Nanobody substitutions at a ferredoxin interface

The target is the ferredoxin subunit of nitrite reductase and ring-hydroxylating dioxygenase, from Thermaceae.

Target sequence: MWTPVARLSEFREGRLVVRRPEHKRPILLLHTGEEVFALEDLCTHDDGPLHEGEVEEGAIVCPRHGARFDLRTGRGTLPAPRPVKVFPVRVEGEVVYLDL

Starting nanobody (both chains are numbered sequentially): QVQLVESGGGLVQPGRSLRLSCAASGYSNGFRYMAWYRQAPGKQRELVASILRRGGKYYADSVKGRFTISRDNGKNTVYLQMNSLKPEDTAVYYCNVNSGDYWGQGTQVTVSS

Every structure here is computed, and every binding verdict is a prediction from those structures rather than a measurement.

1. Q: What do the nanobody substitutions Ser50 to Lys and Arg53 to Gln do to target engagement? A: They are predicted to weaken it greatly. In CDR2, Ser50 hydrogen-bonds to the backbone of the target's Pro63, and Arg53 forms a salt bridge with its Glu56. Lysine may be too long and glutamine lacks the charge, but the mutant has no reliable placement and neither change is isolated.

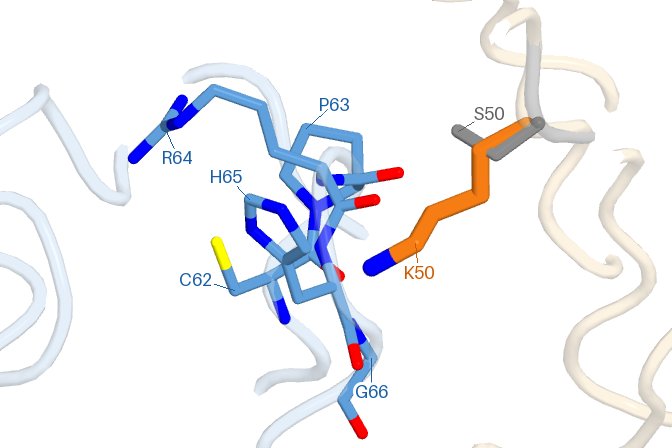
Ser50 to Lys, overlaid on the earlier pose near target Pro63 and Arg64, with the old side chain gray, the new one orange and target residues blue. Only one of the repeated predictions is pictured each time, with dashes for its possible hydrogen bonds; the text goes by what most predictions agree on, which may be fewer bonds.

2. Q: Any binding penalty from Tyr33 to Arg? A: Yes, a large predicted one. This CDR1 tyrosine lies against the target's Arg64, His65 and Gly66 and hydrogen-bonds to the Arg64 backbone. The mutant's pose is uncertain, but a flexible cation seems a poor replacement for a ring beside another arginine.

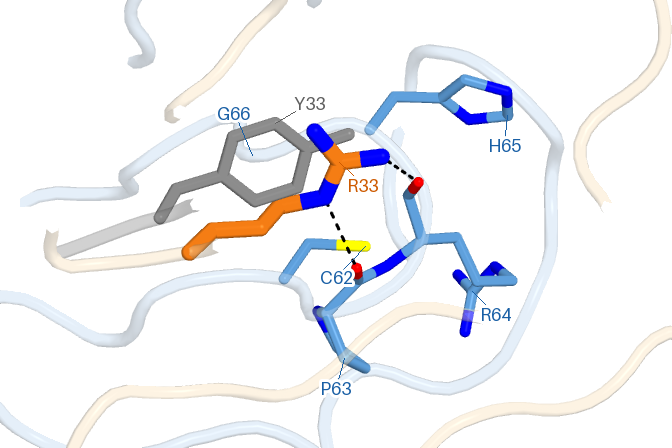
Tyr33 to Arg, with target Arg64, His65 and Gly66.

3. Q: Would Leu52 to Asp bind better or worse than the current lead, still the starting design? A: Far worse, by prediction, with no dependable binding geometry. Leu52, in CDR2, rests on the target's Gly53, Glu54 and Pro63. Aspartate probably sacrifices nonpolar contact while bringing negative charge close to Glu54.

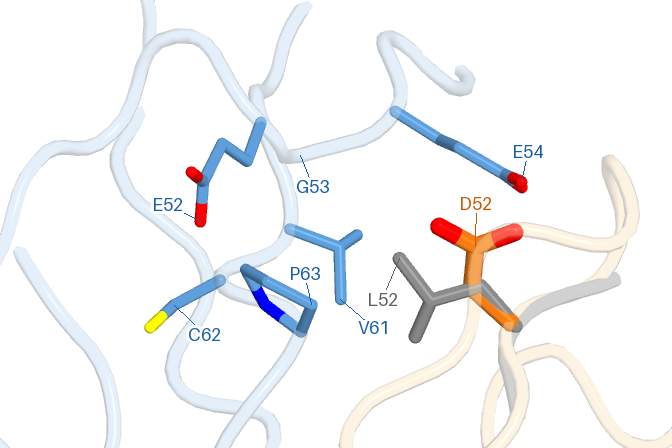
Leu52 to Asp, overlaid on the earlier pose near target Gly53, Glu54 and Pro63.

4. Q: Do Leu52 to His and Arg54 to Trp compromise binding? A: Yes, severely in the model, which cannot place the mutant convincingly. The nanobody's Arg54 contacts the target's Glu54 and hydrogen-bonds to its Val55 backbone. Losing positive charge by this acidic strand could hurt, as could a polar ring replacing Leu52; the effects cannot be separated.

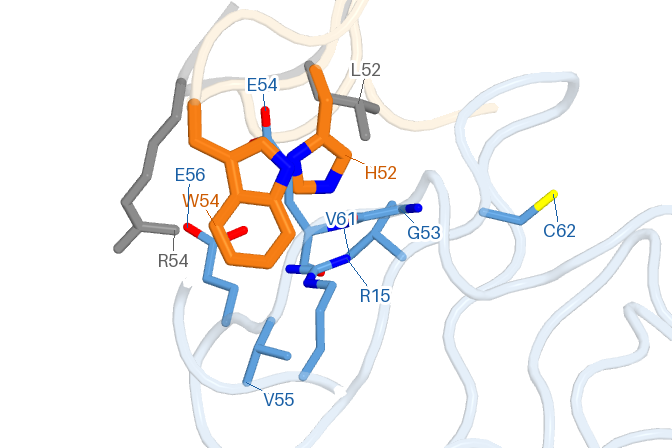
Leu52 to His and Arg54 to Trp, overlaid on the earlier pose near target Gly53, Glu54 and Val55.

5. Q: Are Leu52 to Ile and Tyr58 to His a help, a hindrance or neither? A: A major predicted hindrance, leaving no trustworthy pose. Isoleucine keeps leucine's hydrophobicity but branches nearer the backbone, while histidine shrinks the CDR2 ring that leans on the target's Arg64. Either could spoil the fit.

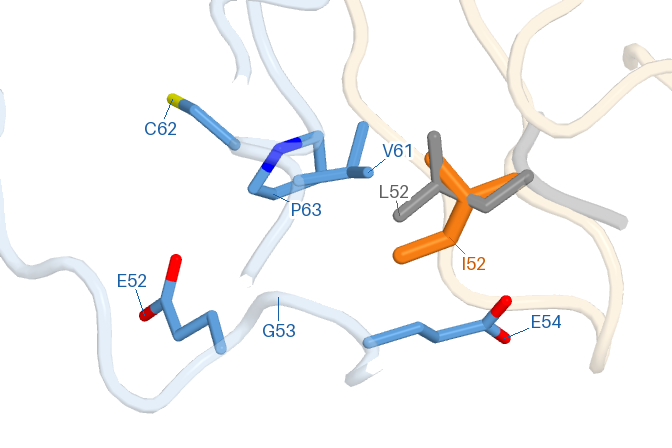
Leu52 to Ile, with target Gly53, Glu54 and Pro63.

6. Q: Is it true that Tyr33 to Leu leaves binding unaffected? A: No, predicted binding drops. Leucine touches only the target's His65, giving up the hydrogen bond and the contacts with Arg64 and Gly66. The nanobody's framework Tyr37 also loses target His65, and its Arg53 loses some contact with target Glu54 and Glu56, suggesting a wider loosening.

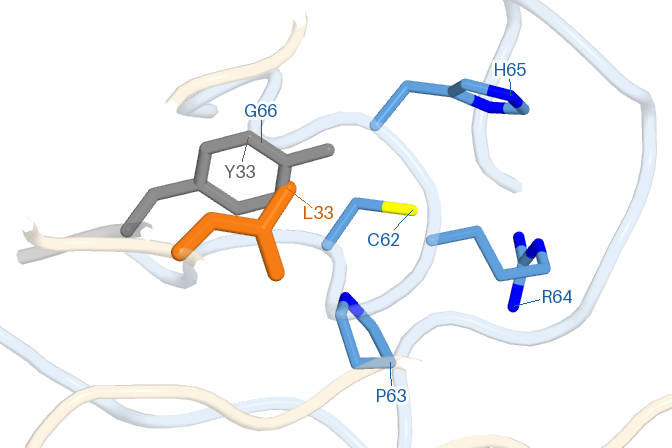
Tyr33 to Leu, with target Arg64, His65 and Gly66.

7. Q: What follows for target engagement from Leu52 to Tyr? A: Much weaker engagement is expected. The mutant finds no convincing pose, so the cause is a guess: the space leucine fills between the target's Glu54 and Pro63 may not admit a large ring.

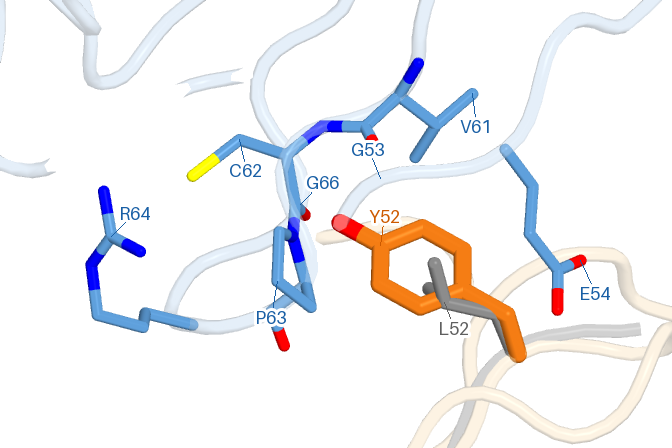
Leu52 to Tyr, overlaid on the earlier pose near target Gly53, Glu54 and Pro63.

8. Q: Does Tyr33 to Ile carry a binding penalty? A: Yes, in the prediction. Isoleucine reaches the target's His65 and Gly66 but not Arg64. The nanobody's Arg32 gains a hydrogen bond to the target's Gly66 backbone and escapes the like charge of its Arg68. That apparently cannot offset the losses, which include contacts from nanobody Tyr37 and Arg53.

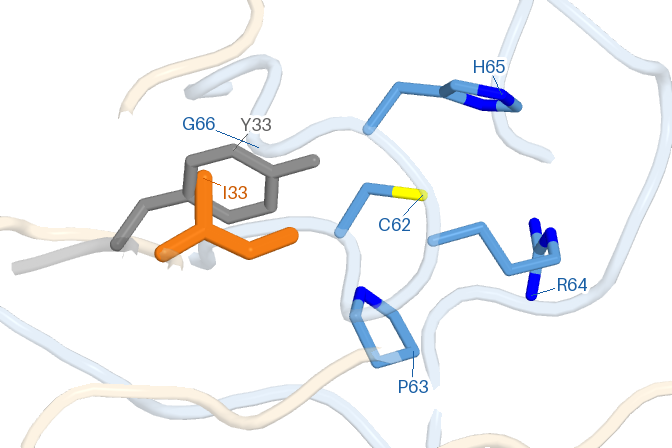
Tyr33 to Ile, with target Arg64, His65 and Gly66.

9. Q: Would Tyr33 to Phe bind better or worse than the current lead? A: Worse, as modelled. The ring still covers the target's Arg64, His65 and Gly66, but without a hydroxyl the hydrogen bond to the Arg64 backbone disappears. Nanobody Arg53 and Ser99 also shed contacts. A ring alone seems insufficient here.

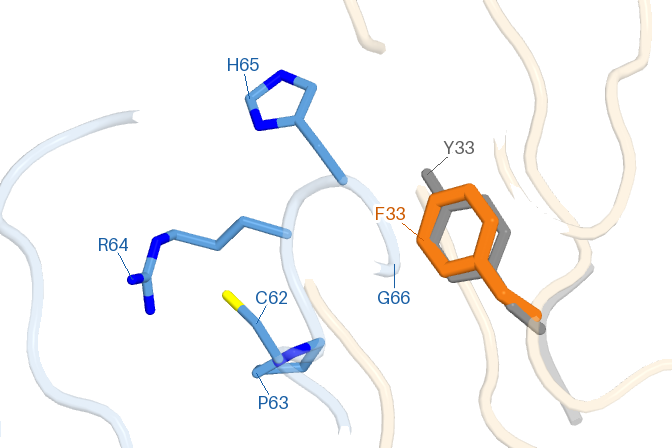
Tyr33 to Phe, with target Arg64, His65 and Gly66.

10. Q: Do Gly56 to Lys and Ser99 to Ala compromise binding? A: No, they are predicted to strengthen it, and both carry into the new lead. In CDR2, Lys56 keeps the backbone hydrogen bond to the target's Glu54 and adds packing there, though it nears the positive target Arg15. In CDR3, Ala99 still touches target Gly66 but gives up serine's hydrogen bonds to the His65 and Leu78 backbones. Nanobody Leu52 now also reaches target Val61. Added packing may explain the gain, but neither substitution can claim it alone.

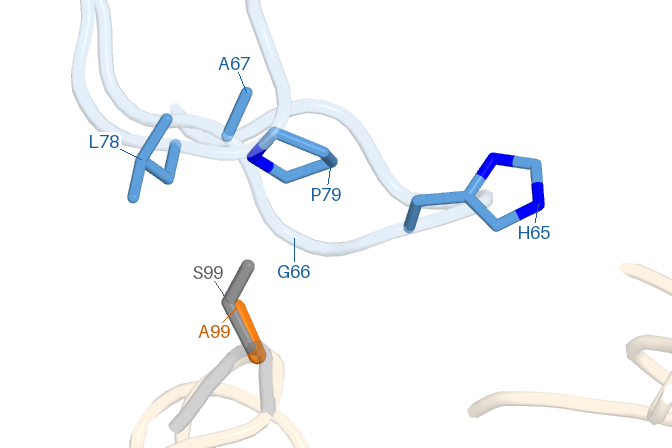
Ser99 to Ala, with target His65, Gly66 and Leu78.

11. Q: In this new background, does Leu52 to Asp help, hinder or neither? A: It is predicted to hinder badly, again without a credible pose. Leucine's partners now include the target's Val61 as well as Pro63, nonpolar surfaces that probably suit a carboxylate poorly.

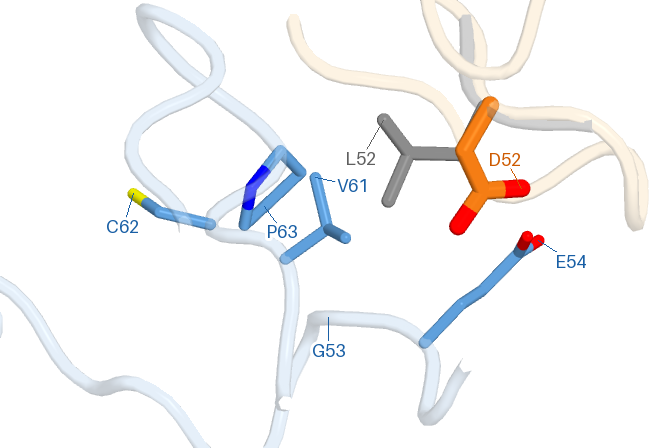
Leu52 to Asp, overlaid on the earlier pose near target Glu54, Val61 and Pro63.

12. Q: Would Tyr33 to Phe with Arg53 to Phe leave binding unchanged? A: No, predicted binding falls sharply and the placement becomes unreliable. The pair removes the hydroxyl that bonds to the target's Arg64 backbone and the charge that pairs with its Glu56. Phe33 alone was less damaging in the starting design, hinting that Arg53 matters too.

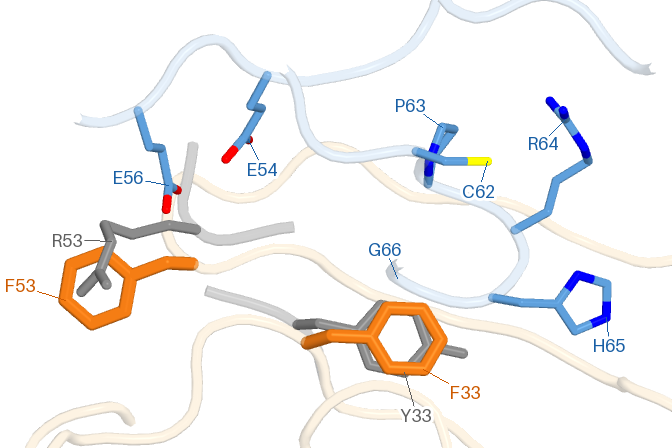
Tyr33 to Phe and Arg53 to Phe, with target Glu56, Arg64 and His65.

13. Q: How does Tyr33 to Thr affect target engagement? A: It is expected to weaken it greatly, and no pose is well supported. Threonine has a hydroxyl, but is probably too short to span the target's Arg64, His65 and Gly66 and bond as tyrosine does.

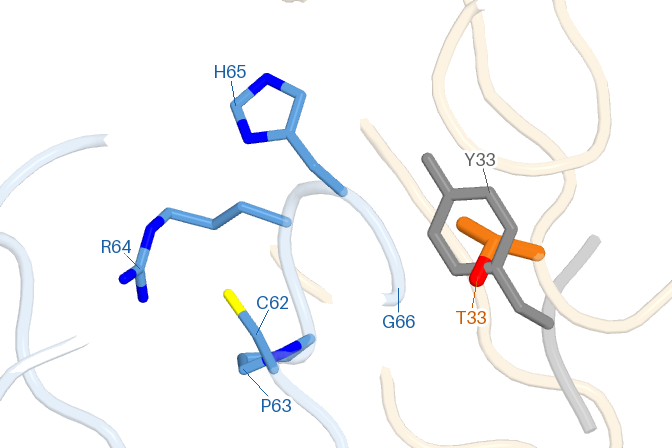
Tyr33 to Thr, with target Arg64, His65 and Gly66.

14. Q: Any penalty from Arg32 to Tyr? A: None; it is a predicted bonus, and joins the current lead. This CDR1 arginine sat against the target's Val61 and Arg68, close to a like charge. Tyrosine keeps both contacts, adds target Glu56 and presumably relieves the repulsion. In this model, nanobody Arg54 also gains a salt bridge to Glu56.

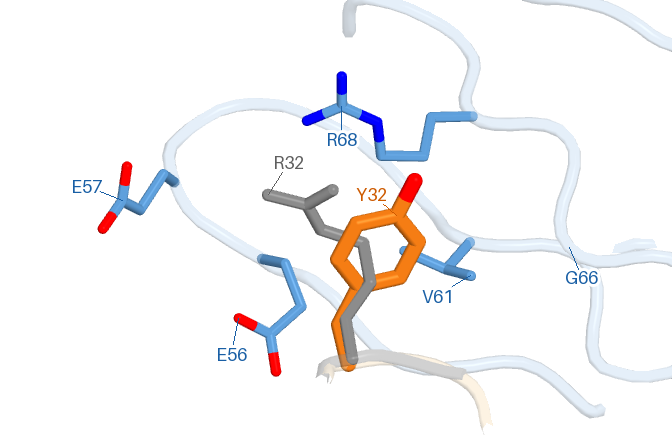
Arg32 to Tyr, with target Glu56, Val61 and Arg68.

15. Q: Would Gly55 to Thr bind better or worse than the current lead? A: Neither; the prediction is about the same, so glycine stays. Both residues hydrogen-bond to the target's Glu54 through the CDR2 backbone, and the added side chain makes no new contact.

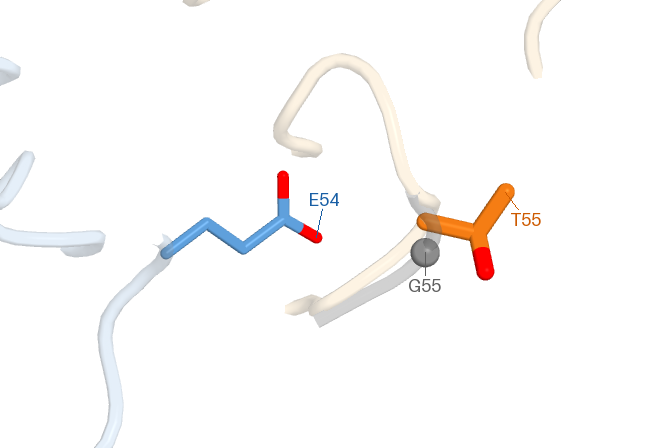
Gly55 to Thr, with target Glu54.

16. Q: Does Lys56 to Thr compromise binding? A: No, modelled binding strengthens, and the substitution is kept. Threonine preserves the packing and backbone hydrogen bond with the target's Glu54 and adds a side-chain hydrogen bond to it. It also removes the positive charge near target Arg15. Both effects plausibly contribute.

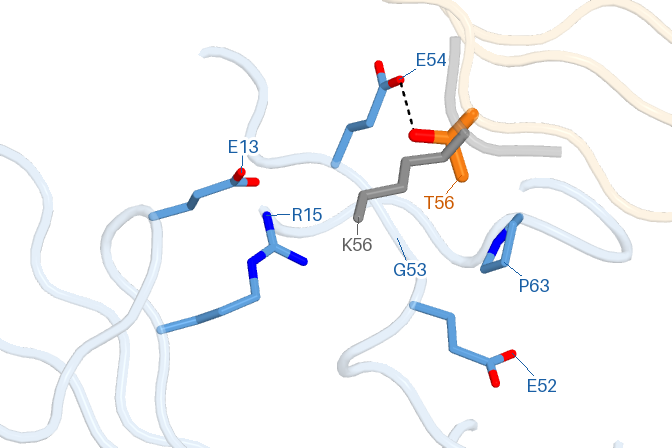
Lys56 to Thr, with target Arg15 and Glu54.

17. Q: What is the verdict on Arg54 to Tyr with Ala99 to Tyr: help, hindrance or neither? A: A large predicted hindrance, with no secure pose. Nanobody Arg54 lies against the target's Glu54, and Ala99 against its Gly66. Lost charge at the first site or crowding at the second could be responsible.

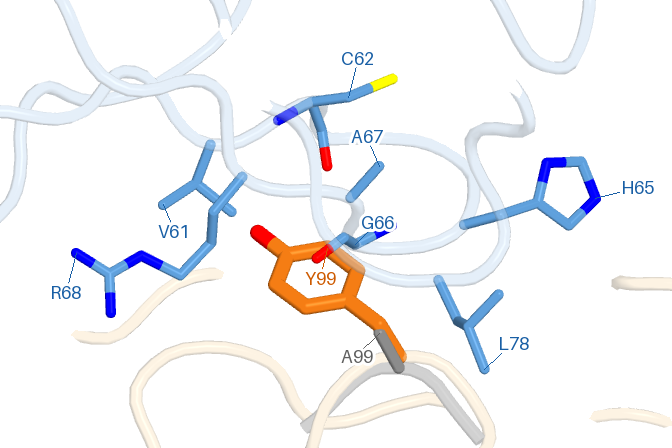
Ala99 to Tyr, overlaid on the earlier pose near target His65, Gly66 and Leu78.

The best design overall is mutant 16, which differs from the start by Arg32 to Tyr, Gly56 to Thr and Ser99 to Ala. It is predicted to bind far better than the starting nanobody, and its modelled interface is confident.

Final sequence: QVQLVESGGGLVQPGRSLRLSCAASGYSNGFYYMAWYRQAPGKQRELVASILRRGTKYYADSVKGRFTISRDNGKNTVYLQMNSLKPEDTAVYYCNVNAGDYWGQGTQVTVSS

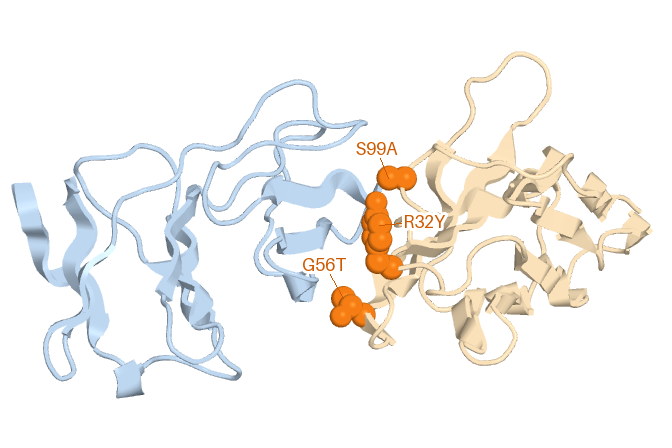
The final complex, with the target pale blue, the nanobody pale orange and the side chains that differ from the start as orange spheres.

What does this target want from a binder? Along its loop from Pro63 to His65 and the adjoining Gly66, the predictions favor tyrosine at nanobody position 33, supplying both ring and hydroxyl. Tyr37, Leu47, Ser50 and Tyr58 also contact that loop, though none was tested alone. Position 99 accommodates a small alanine.

At the target's acidic strand, the predictions favor a CDR2 whose backbone hydrogen-bonds to Glu54 from positions 53 to 56, with threonine adding its hydroxyl at 56 and leucine fitting against Val61 and Pro63 at 52. Position 55 takes glycine or threonine. Arg53, which pairs with target Glu56, and Arg54 look worth keeping, although they were only replaced in double mutants.

At nanobody position 32, the predictions favor neutral tyrosine over arginine. They argue against replacing Tyr33, putting an acid or a bulky ring at 52, or placing positive charge beside the target's Arg68 or Arg15 where a neutral side chain can make the contacts.